# Fitting a nanobody to a YueH-like protein

The surface this nanobody covers has three parts: a helical stretch rich in aspartates, neighbouring strands with aromatic and aliphatic side chains, and an acidic loop near the end of the chain. It belongs to a YueH-like protein from Paenibacillaceae. All structures and binding changes here come from a model's assessment of each variant's interface, and none is measured.

Target sequence: MNVTIIHAEMTQDPEKGYKGSVQFEVEGHKQPYEIILQLTSIRGTTWDYSLHFAKESGSEEQINAVEKAIEEDDDLFDDLIDAAAATLPEDEEA

Starting nanobody: QVQLQESGGGLVQPGGSLRLSCAASGTGGLGPRMGWYRQAPGKERELVASIRYRGTTDYAESVEGRFTISRDNVKNTLYLQMNSLKPEDTAMYYCRDIFLGSWGQGTQVTVSS

Here is the predicted structure of the unmutated complex.
């Protein structure tokens, strides 16, 4: 599954943990996607995510395939996280 | 703010093994990309190994095959299993949240006969 990053961002909140979003295209798919990423450190250590069409609705079969790939391909999920996390400011207090 | 605390260092003979731990506390716990760095006297800090959230790893050539980085996302703890230790592995070892740039205080590893 060939993915192209359109836009990425992430913020770190002292109380809420990490929150980010990545807009991306998949080669051969009708519409671009957006994944919302959130890690809640206080209550758990698993990234919560939601996957949506970025703009207009596309194929339901295609978005279900993307969700399955995100769940099964650790490199894909880590690539999406890294794209968002690369936008974090460095910790200047260190 | 994340706080990082390393432990598990010590004195070991060549060929021995050590397991380093880094406990992450505060908001966020372990970050998406974590790393172990080391600094020998008179040298710059160098990356030893890094690991991503779902476990993709990268290693410095000098330690590949001997060291294993791992993470426990439930305990918010980063590990470095060091096998087949050599005198040139002697250094202060640091845990780092790579994207935030935060550092732990370090734990000393000394490999000496």
């Amino acid at each position: 599954m060939n993915v192209t990053i359109i836009h990425a961002e992430m913020t770190q909140d002292p109380e809420k943990g990490y929150k980010g979003s990545v807009q991306f295209e998949v080669e051969g798919h009708k519409q671009p996607y957006e994944i919302i990423l959130q890690l809640t450190s206080i209550r758990g250590t698993t990234w919560d995510y939601s996957l949506h069409f970025a703009k207009e609705s596309g194929s339901e079969e295609q978005i279900n395939a993307v969700e399955k790939a995100i769940e099964e391909d650790d490199d894909l999920f880590d690539d999406l996280i890294d794209a968002a996390a690369a936008t974090l400011p460095e910790d200047e207090e260190a | 703010q994340v706080q990082l605390q390393e432990s598990g260092g010590g004195l070991v003979q060549p060929g021995g093994s050590l397991r380093l731990s880094c406990a992450a506390s505060g908001t966020g716990g372990l970050g998406p990309r974590m790393g172990w760095y080391r600094q020998a006297p008179g040298k710059e800090r160098e990356l030893v190994a890094s690991i991503r959230y779902r476990g993709t790893t990268d290693y410095a050539e000098s330690v590949e095959g001997r060291f294993t980085i791992s993470r426990d996302n439930v305990k918010n703890t980063l590990y470095l299993q060091m096998n087949s230790l050599k005198p040139e592995d002697t250094a202060m070892y640091y845990c780092r949240d790579i994207f935030l740039g935060s550092w732990g205080q370090g734990t000393q590893v000394t490999v000496s006969s």

Numbering runs sequentially along each chain, without an antibody scheme. At the start, the binder's CDR2 lies against the target's helical D74 to D82, CDR1 reaches P14, W47 and I81, and CDR3 extends from D82 to D91. Mutations are always in the binder, and each variant is made from and compared with the baseline, the best design so far.

## The target's acidic helix and its flanks

Problem: Which way does predicted binding move with R52F+R54I in CDR2?

Solution: Sharply downward. In the baseline, R52 forms salt bridges with the target's D79 and D82, while R54 pairs with its D74 and hydrogen bonds to its I70 backbone. The variant has no reliable pose. Nonpolar side chains cannot answer these carboxylates, a likely cause, although the two mutations' effects cannot be separated.

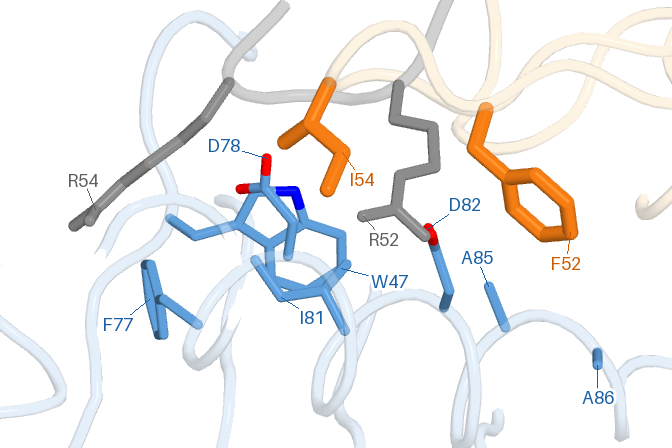
R52F+R54I near target F77, D78, I81 and D82, with old side chains gray, new ones orange and target residues blue. Each close-up shows one of several predicted models, with close polar atoms joined by dashes; a bond that most other predictions lack is treated as absent in the text.

Problem: Could F99V+L100F in CDR3 weaken the interaction?

Solution: Yes, the model expects it to. F99 rests on the target's D82, A85 and A86, whereas the smaller valine reaches only A85. F100 keeps the leucine's contact with target L88 and adds Y18, but loses a backbone hydrogen bond to D91. Either mutation, or both, could be responsible.

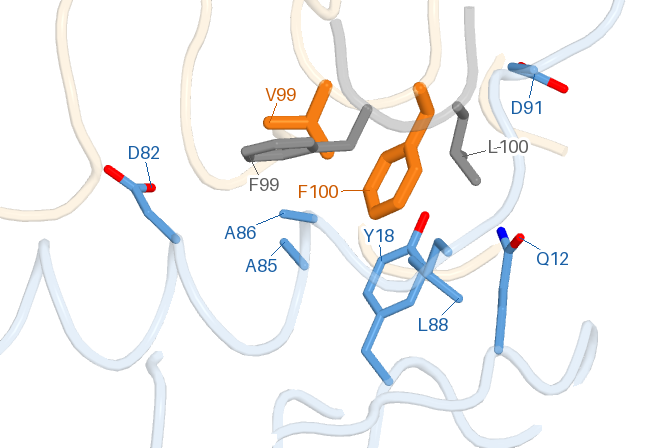
L100F+F99V beside target Y18, A85, L88 and D91.

Problem: Does R52K impair binding?

Solution: Yes, predicted binding is impaired. The arginine lies on target D78 and bridges to D79 and D82, but with lysine the model cannot place the binder with confidence. Since the charge is conserved, the site probably depends on arginine's longer reach and broad guanidinium group, which can engage neighbouring carboxylates together.

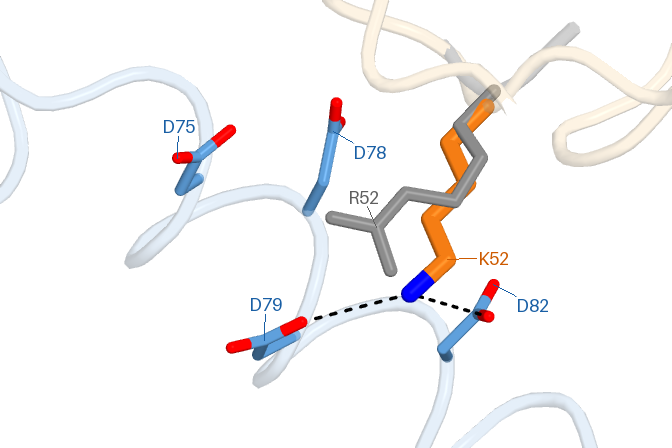
R52K among target D75, D78, D79 and D82.

Problem: Would you expect G26L+Y53M, in CDR1 and CDR2, to loosen the binder's hold?

Solution: Yes, the modelled hold loosens. G26 only grazes target S41, and leucine finds no lasting partner. Y53 sits against the target's T46, W47, F77 and I81 and hydrogen bonds to the T45 and W47 backbone. Methionine touches L39, T45, W47 and I81 but makes no such bonds. Losing tyrosine's ring and hydroxyl is a plausible cost, though G26L may contribute.

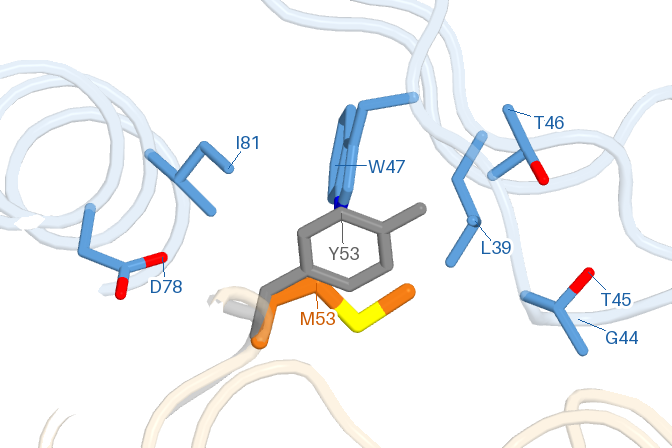
Y53M beside target L39, T45, W47 and I81.

Problem: What's the verdict on G55S in CDR2?

Solution: Neutral, with predicted binding about unchanged. Serine, like glycine, just brushes target D78, and the binder's T56 gains a hydrogen bond to that aspartate. A small side chain seems to fit without adding much, so the baseline stays.

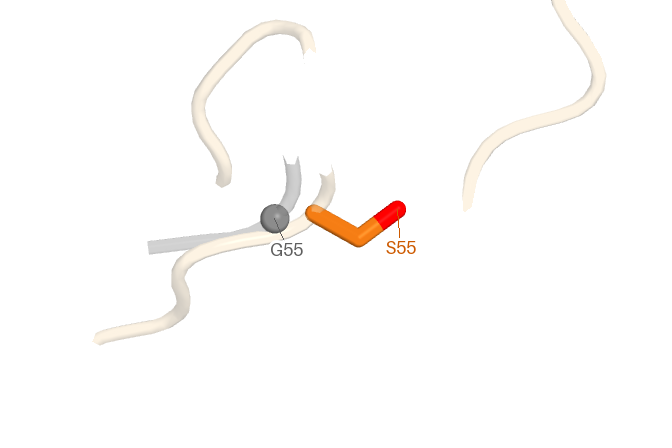
G55S, with no target residue close enough to draw.

Problem: Is binding preserved with F99V alone?

Solution: Yes, it is essentially preserved in the prediction. Valine gives up the target's D82 and A86, keeps A85 and picks up L88. The ring appears dispensable in this baseline, which points to L100F, or the pairing, as the trouble in F99V+L100F.

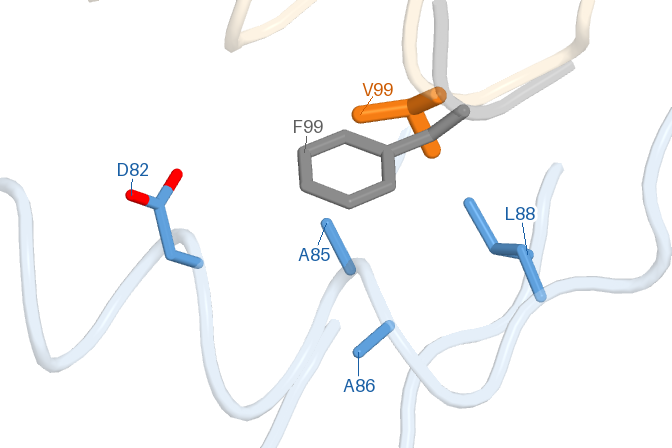
F99V near target D82, A85, A86 and L88.

Problem: In which direction, if any, does G55L move binding?

Solution: Downward, as predicted binding deteriorates. Leucine is still only at the fringe of target D78, but its neighbours rearrange. The binder's Y53 loses target I81, T56 moves its hydrogen bond from target D75 to D78, and R52 gains a salt bridge to D75. Given that serine is tolerated, the extra bulk may be disturbing CDR2.

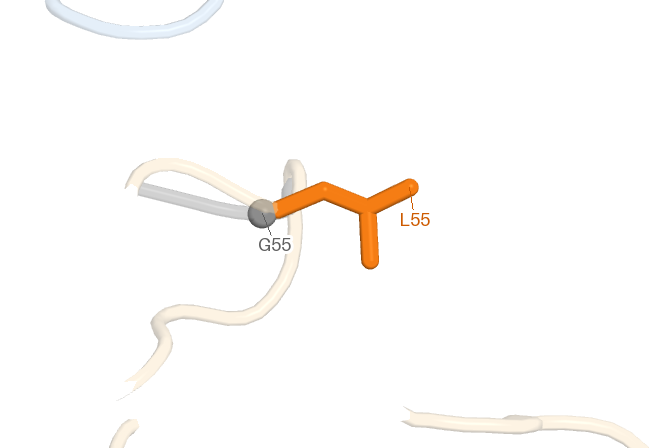
G55L, with no target residue near enough to show.

Problem: Could G26S in CDR1 weaken the interaction?

Solution: Unlikely, as computed binding stays similar. A faint contact with target S41 gives way to an equally faint one with I42. The position seems too peripheral for a small polar group to matter, and glycine remains.

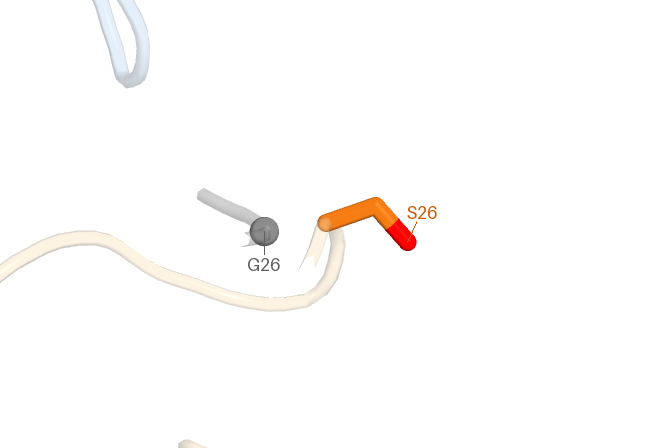
G26S, with no target residue within drawing range.

Problem: Does F99Y impair binding?

Solution: No, modelled binding is left intact. Tyrosine keeps the contacts with target D82, A85 and A86 and adds a hydrogen bond to D82. Elsewhere, the binder's R52 gains a bridge to target D75, while R54 loses its bond to target I70. An extra hydrogen bond need not bring a net gain, and the starting design remains the baseline.

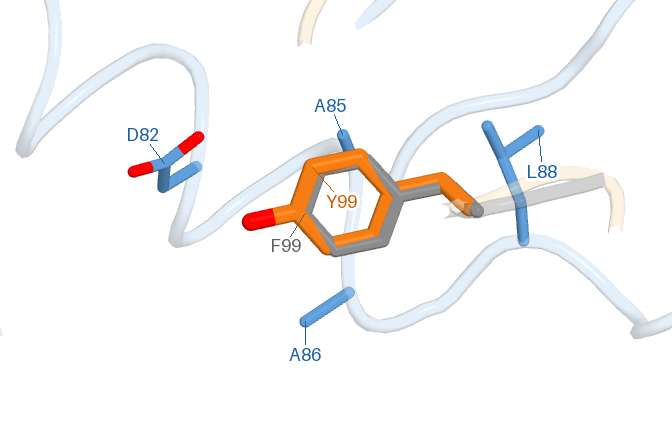
F99Y against target D82, A85, A86 and L88.

## The target's strands and the loops beside them

Problem: Would you expect P32L in CDR1 to loosen the hold?

Solution: No, it is predicted to tighten it. Proline touches the target's W47, I81 and A85. Leucine keeps I81 and reaches M10, Y18 and L39 on the strands. A longer nonpolar side chain probably fills this hydrophobic patch better, enough to outweigh the hydrogen bonds that the binder's Y53 and R54 lose to the target backbone. P32L joins the baseline.

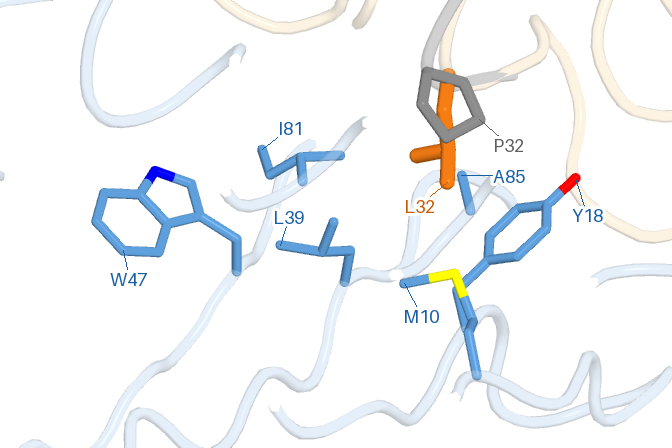
P32L among target M10, Y18, L39, W47 and I81.

Problem: What's the verdict on L100R in CDR3?

Solution: Very unfavourable, with much weaker predicted binding. Leucine rests on target L88, whereas arginine hydrogen bonds to Y18 and lies along D91, bonding backbone to backbone. Meanwhile the binder's L32 gains target W47 but loses L39 and I81. In this setting, the new polar contacts may come at the expense of CDR1's fit.

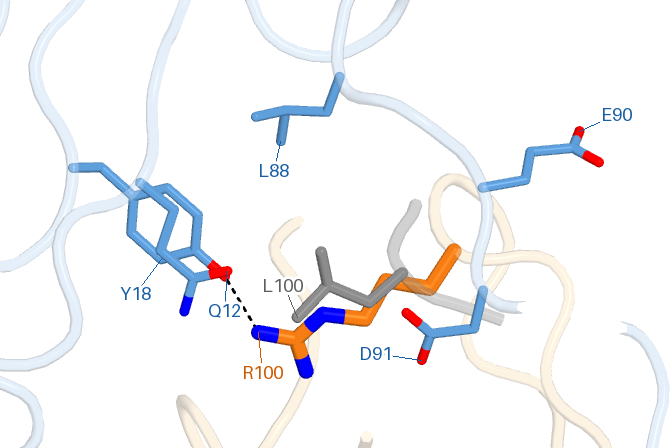
L100R near target Y18, L88, E90 and D91.

Problem: Is binding preserved with L30V in CDR1?

Solution: No, the model has it greatly reduced. Leucine only skims target S41, and valine has no stable contact. Yet the pose shifts: the binder's G28 loses its backbone bond to target S41, and L32 leaves target M10 and I81. L30 may help shape the loop, since its direct contacts cannot explain so large a drop.

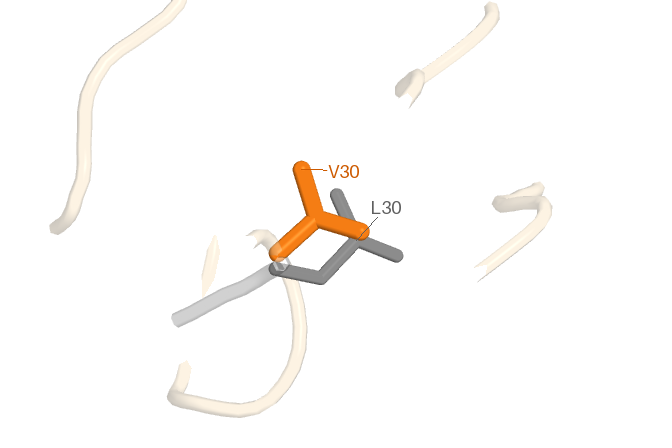
L30V, with no target residue close enough to appear.

Problem: Which way does L32K send binding?

Solution: Steeply downward in the prediction. Leucine sits among the target's M10, Y18, L39 and I81, and with lysine no trustworthy pose emerges. Burying a charge among these uncharged side chains is probably costly, however acidic the target is overall.

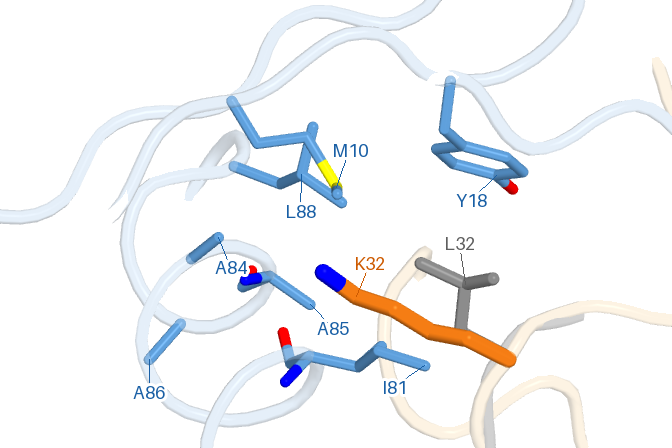
L32K laid onto the earlier design's pose, near target M10, Y18, I81 and A85.

Problem: Could L30Y weaken the interaction?

Solution: Yes, it likely does, according to the model. Tyrosine replaces leucine's slight contact with target S41 with glancing ones at Y18, I42 and G44. The binder's T27, G28 and L32 lose target P14, S41 and L39, respectively, although L32 and Y53 gain other contacts. Both a smaller and a larger residue unsettle CDR1, suggesting that leucine's shape suits this loop.

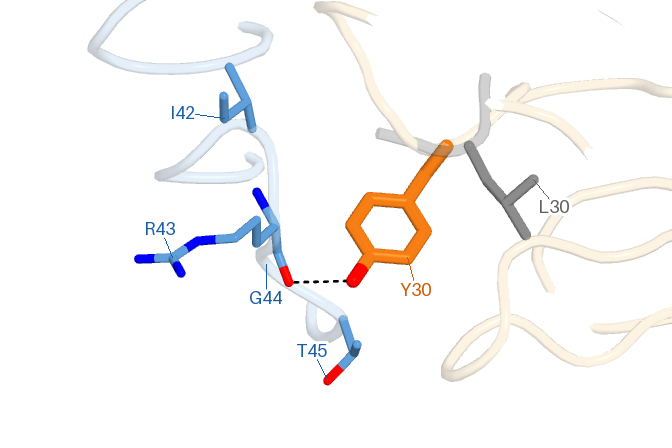
L30Y beside target I42, R43, G44 and T45.

Problem: Does L32A+R54K impair binding?

Solution: Yes, predicted binding is badly impaired. Alanine gives up leucine's reach into the strands and only brushes the target's I81, D82 and A85. K54 still lies on target D74, F77 and D78 but lacks arginine's salt bridge to D74. Both losses could matter, and this variant cannot apportion them.

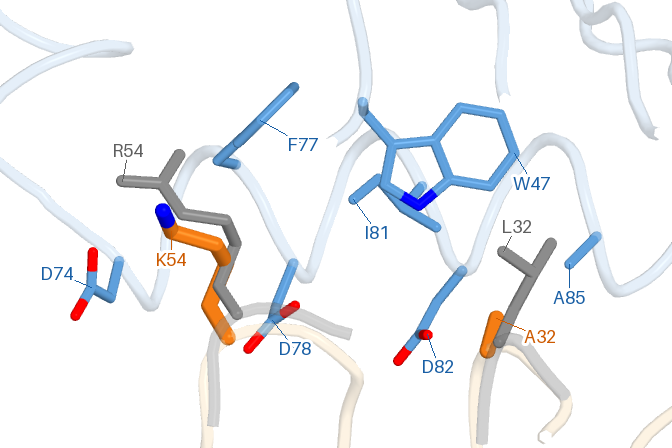
R54K+L32A near target W47, D74, F77, D78 and I81.

Problem: Would you expect G29F in CDR1 to loosen the hold?

Solution: No, the computed hold tightens. Glycine grazes target S41, and phenylalanine makes only light contact with Y18 and L39, but the pose shifts. The binder's L30 now rests on target Y18 and W47, and L32 also reaches W47, while contacts with target M10, P14 and S41 are lost. The benefit seems indirect, with a reshaped CDR1 presenting its leucines to the aromatic side chains. G29F is carried forward with P32L.

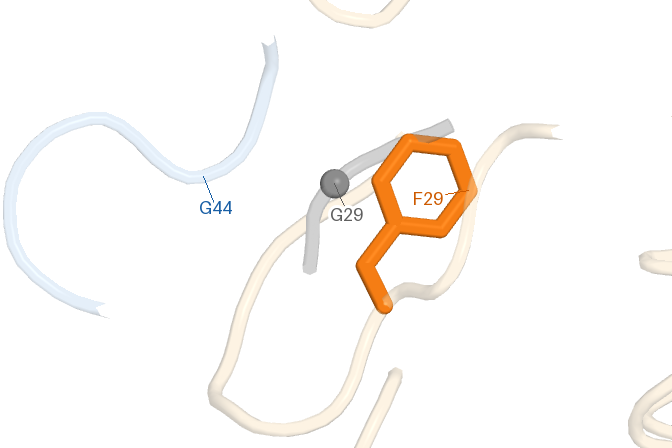
G29F near target G44, with the old binder laid onto the new pose.

## CDR3 and the target's acidic tail

Problem: What's the verdict on L100R now that the baseline carries F29?

Solution: Strongly unfavourable, with predicted binding far weaker. Leucine here scarcely meets target Y18 and E90. Arginine hydrogen bonds to Q12 and Y18, rests on L88 and forms a salt bridge and a backbone bond with D91. However, the binder's L30 and L32 both lose target W47, and L32 loses I81. Again, attractive local contacts appear to be paid for in CDR1.

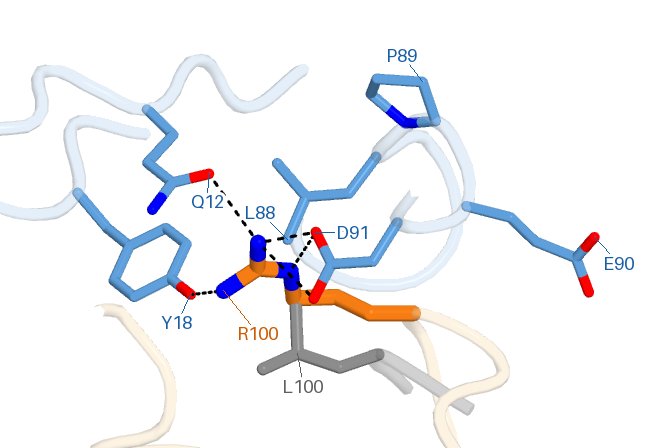
L100R among target Q12, Y18, L88 and D91.

Problem: Is binding preserved with F99V on this baseline?

Solution: No, this time modelled binding is reduced. Valine retains only A85 of the target's D82, A85 and A86, and it does not pick up L88 as it did in the starting design. That missing compensation may be why the same mutation fares differently.

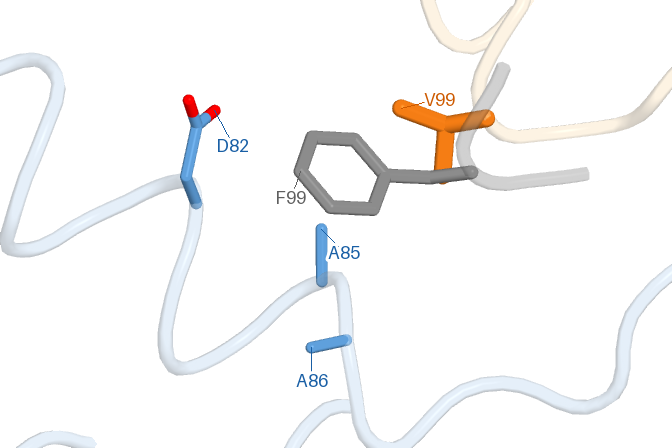
F99V beside target D82, A85 and A86.

Problem: In which direction, if any, does F99A+L100R move binding?

Solution: Upward, as predicted binding improves. Alanine loses phenylalanine's contacts with target D82, A85 and A86. R100 replaces leucine's marginal contacts with hydrogen bonds to the backbone of target P89 and D91, and the binder's framework Q1 reaches target A94. The CDR1 leucines keep their partners. Removing the ring may let arginine settle along the tail without disturbing CDR1. L100R alone is harmful on this baseline and F99A alone is untested, so the gain belongs to the pair, and both are kept.

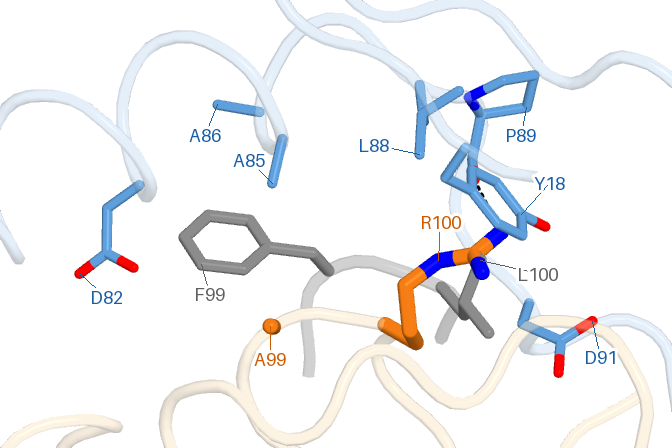
L100R+F99A near target A85, L88, P89 and D91.

## The whole interface

The best design is G29F+P32L+F99A+L100R. Its modelled interface is confident, and it is predicted to bind far better than the starting nanobody.

Its sequence: QVQLQESGGGLVQPGGSLRLSCAASGTGFLGLRMGWYRQAPGKERELVASIRYRGTTDYAESVEGRFTISRDNVKNTLYLQMNSLKPEDTAMYYCRDIARGSWGQGTQVTVSS

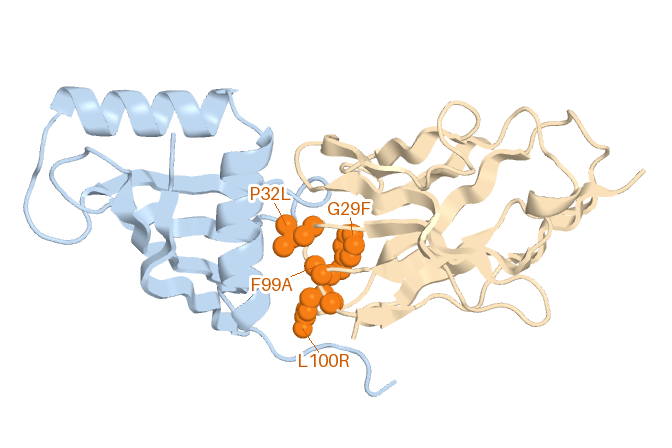
The final complex, with the target pale blue, the binder pale orange and side chains that differ from the start as orange spheres.

Against the acidic helix, the predictions favor arginines at binder positions 52 and 54, facing the target's D74, D75, D78, D79 and D82. Lysine is a poor substitute at 52, while the evidence at 54 comes only from paired mutations. The same caveat applies to keeping Y53, whose ring lies against target W47 and F77. Position 55 does best small.

On the hydrophobic patch formed by the target's Y18, W47 and I81, the predictions favor leucines at binder positions 30 and 32, apparently positioned by F29. They disfavor a charge at 32 and valine or tyrosine at 30.

Along the tail, they favor hydrogen bonds to target P89 and D91, with the binder's R100 accompanied by A99. Arginine next to F99 is best avoided: even a new salt bridge goes with weaker predicted binding when CDR1 loses its hydrophobic contacts.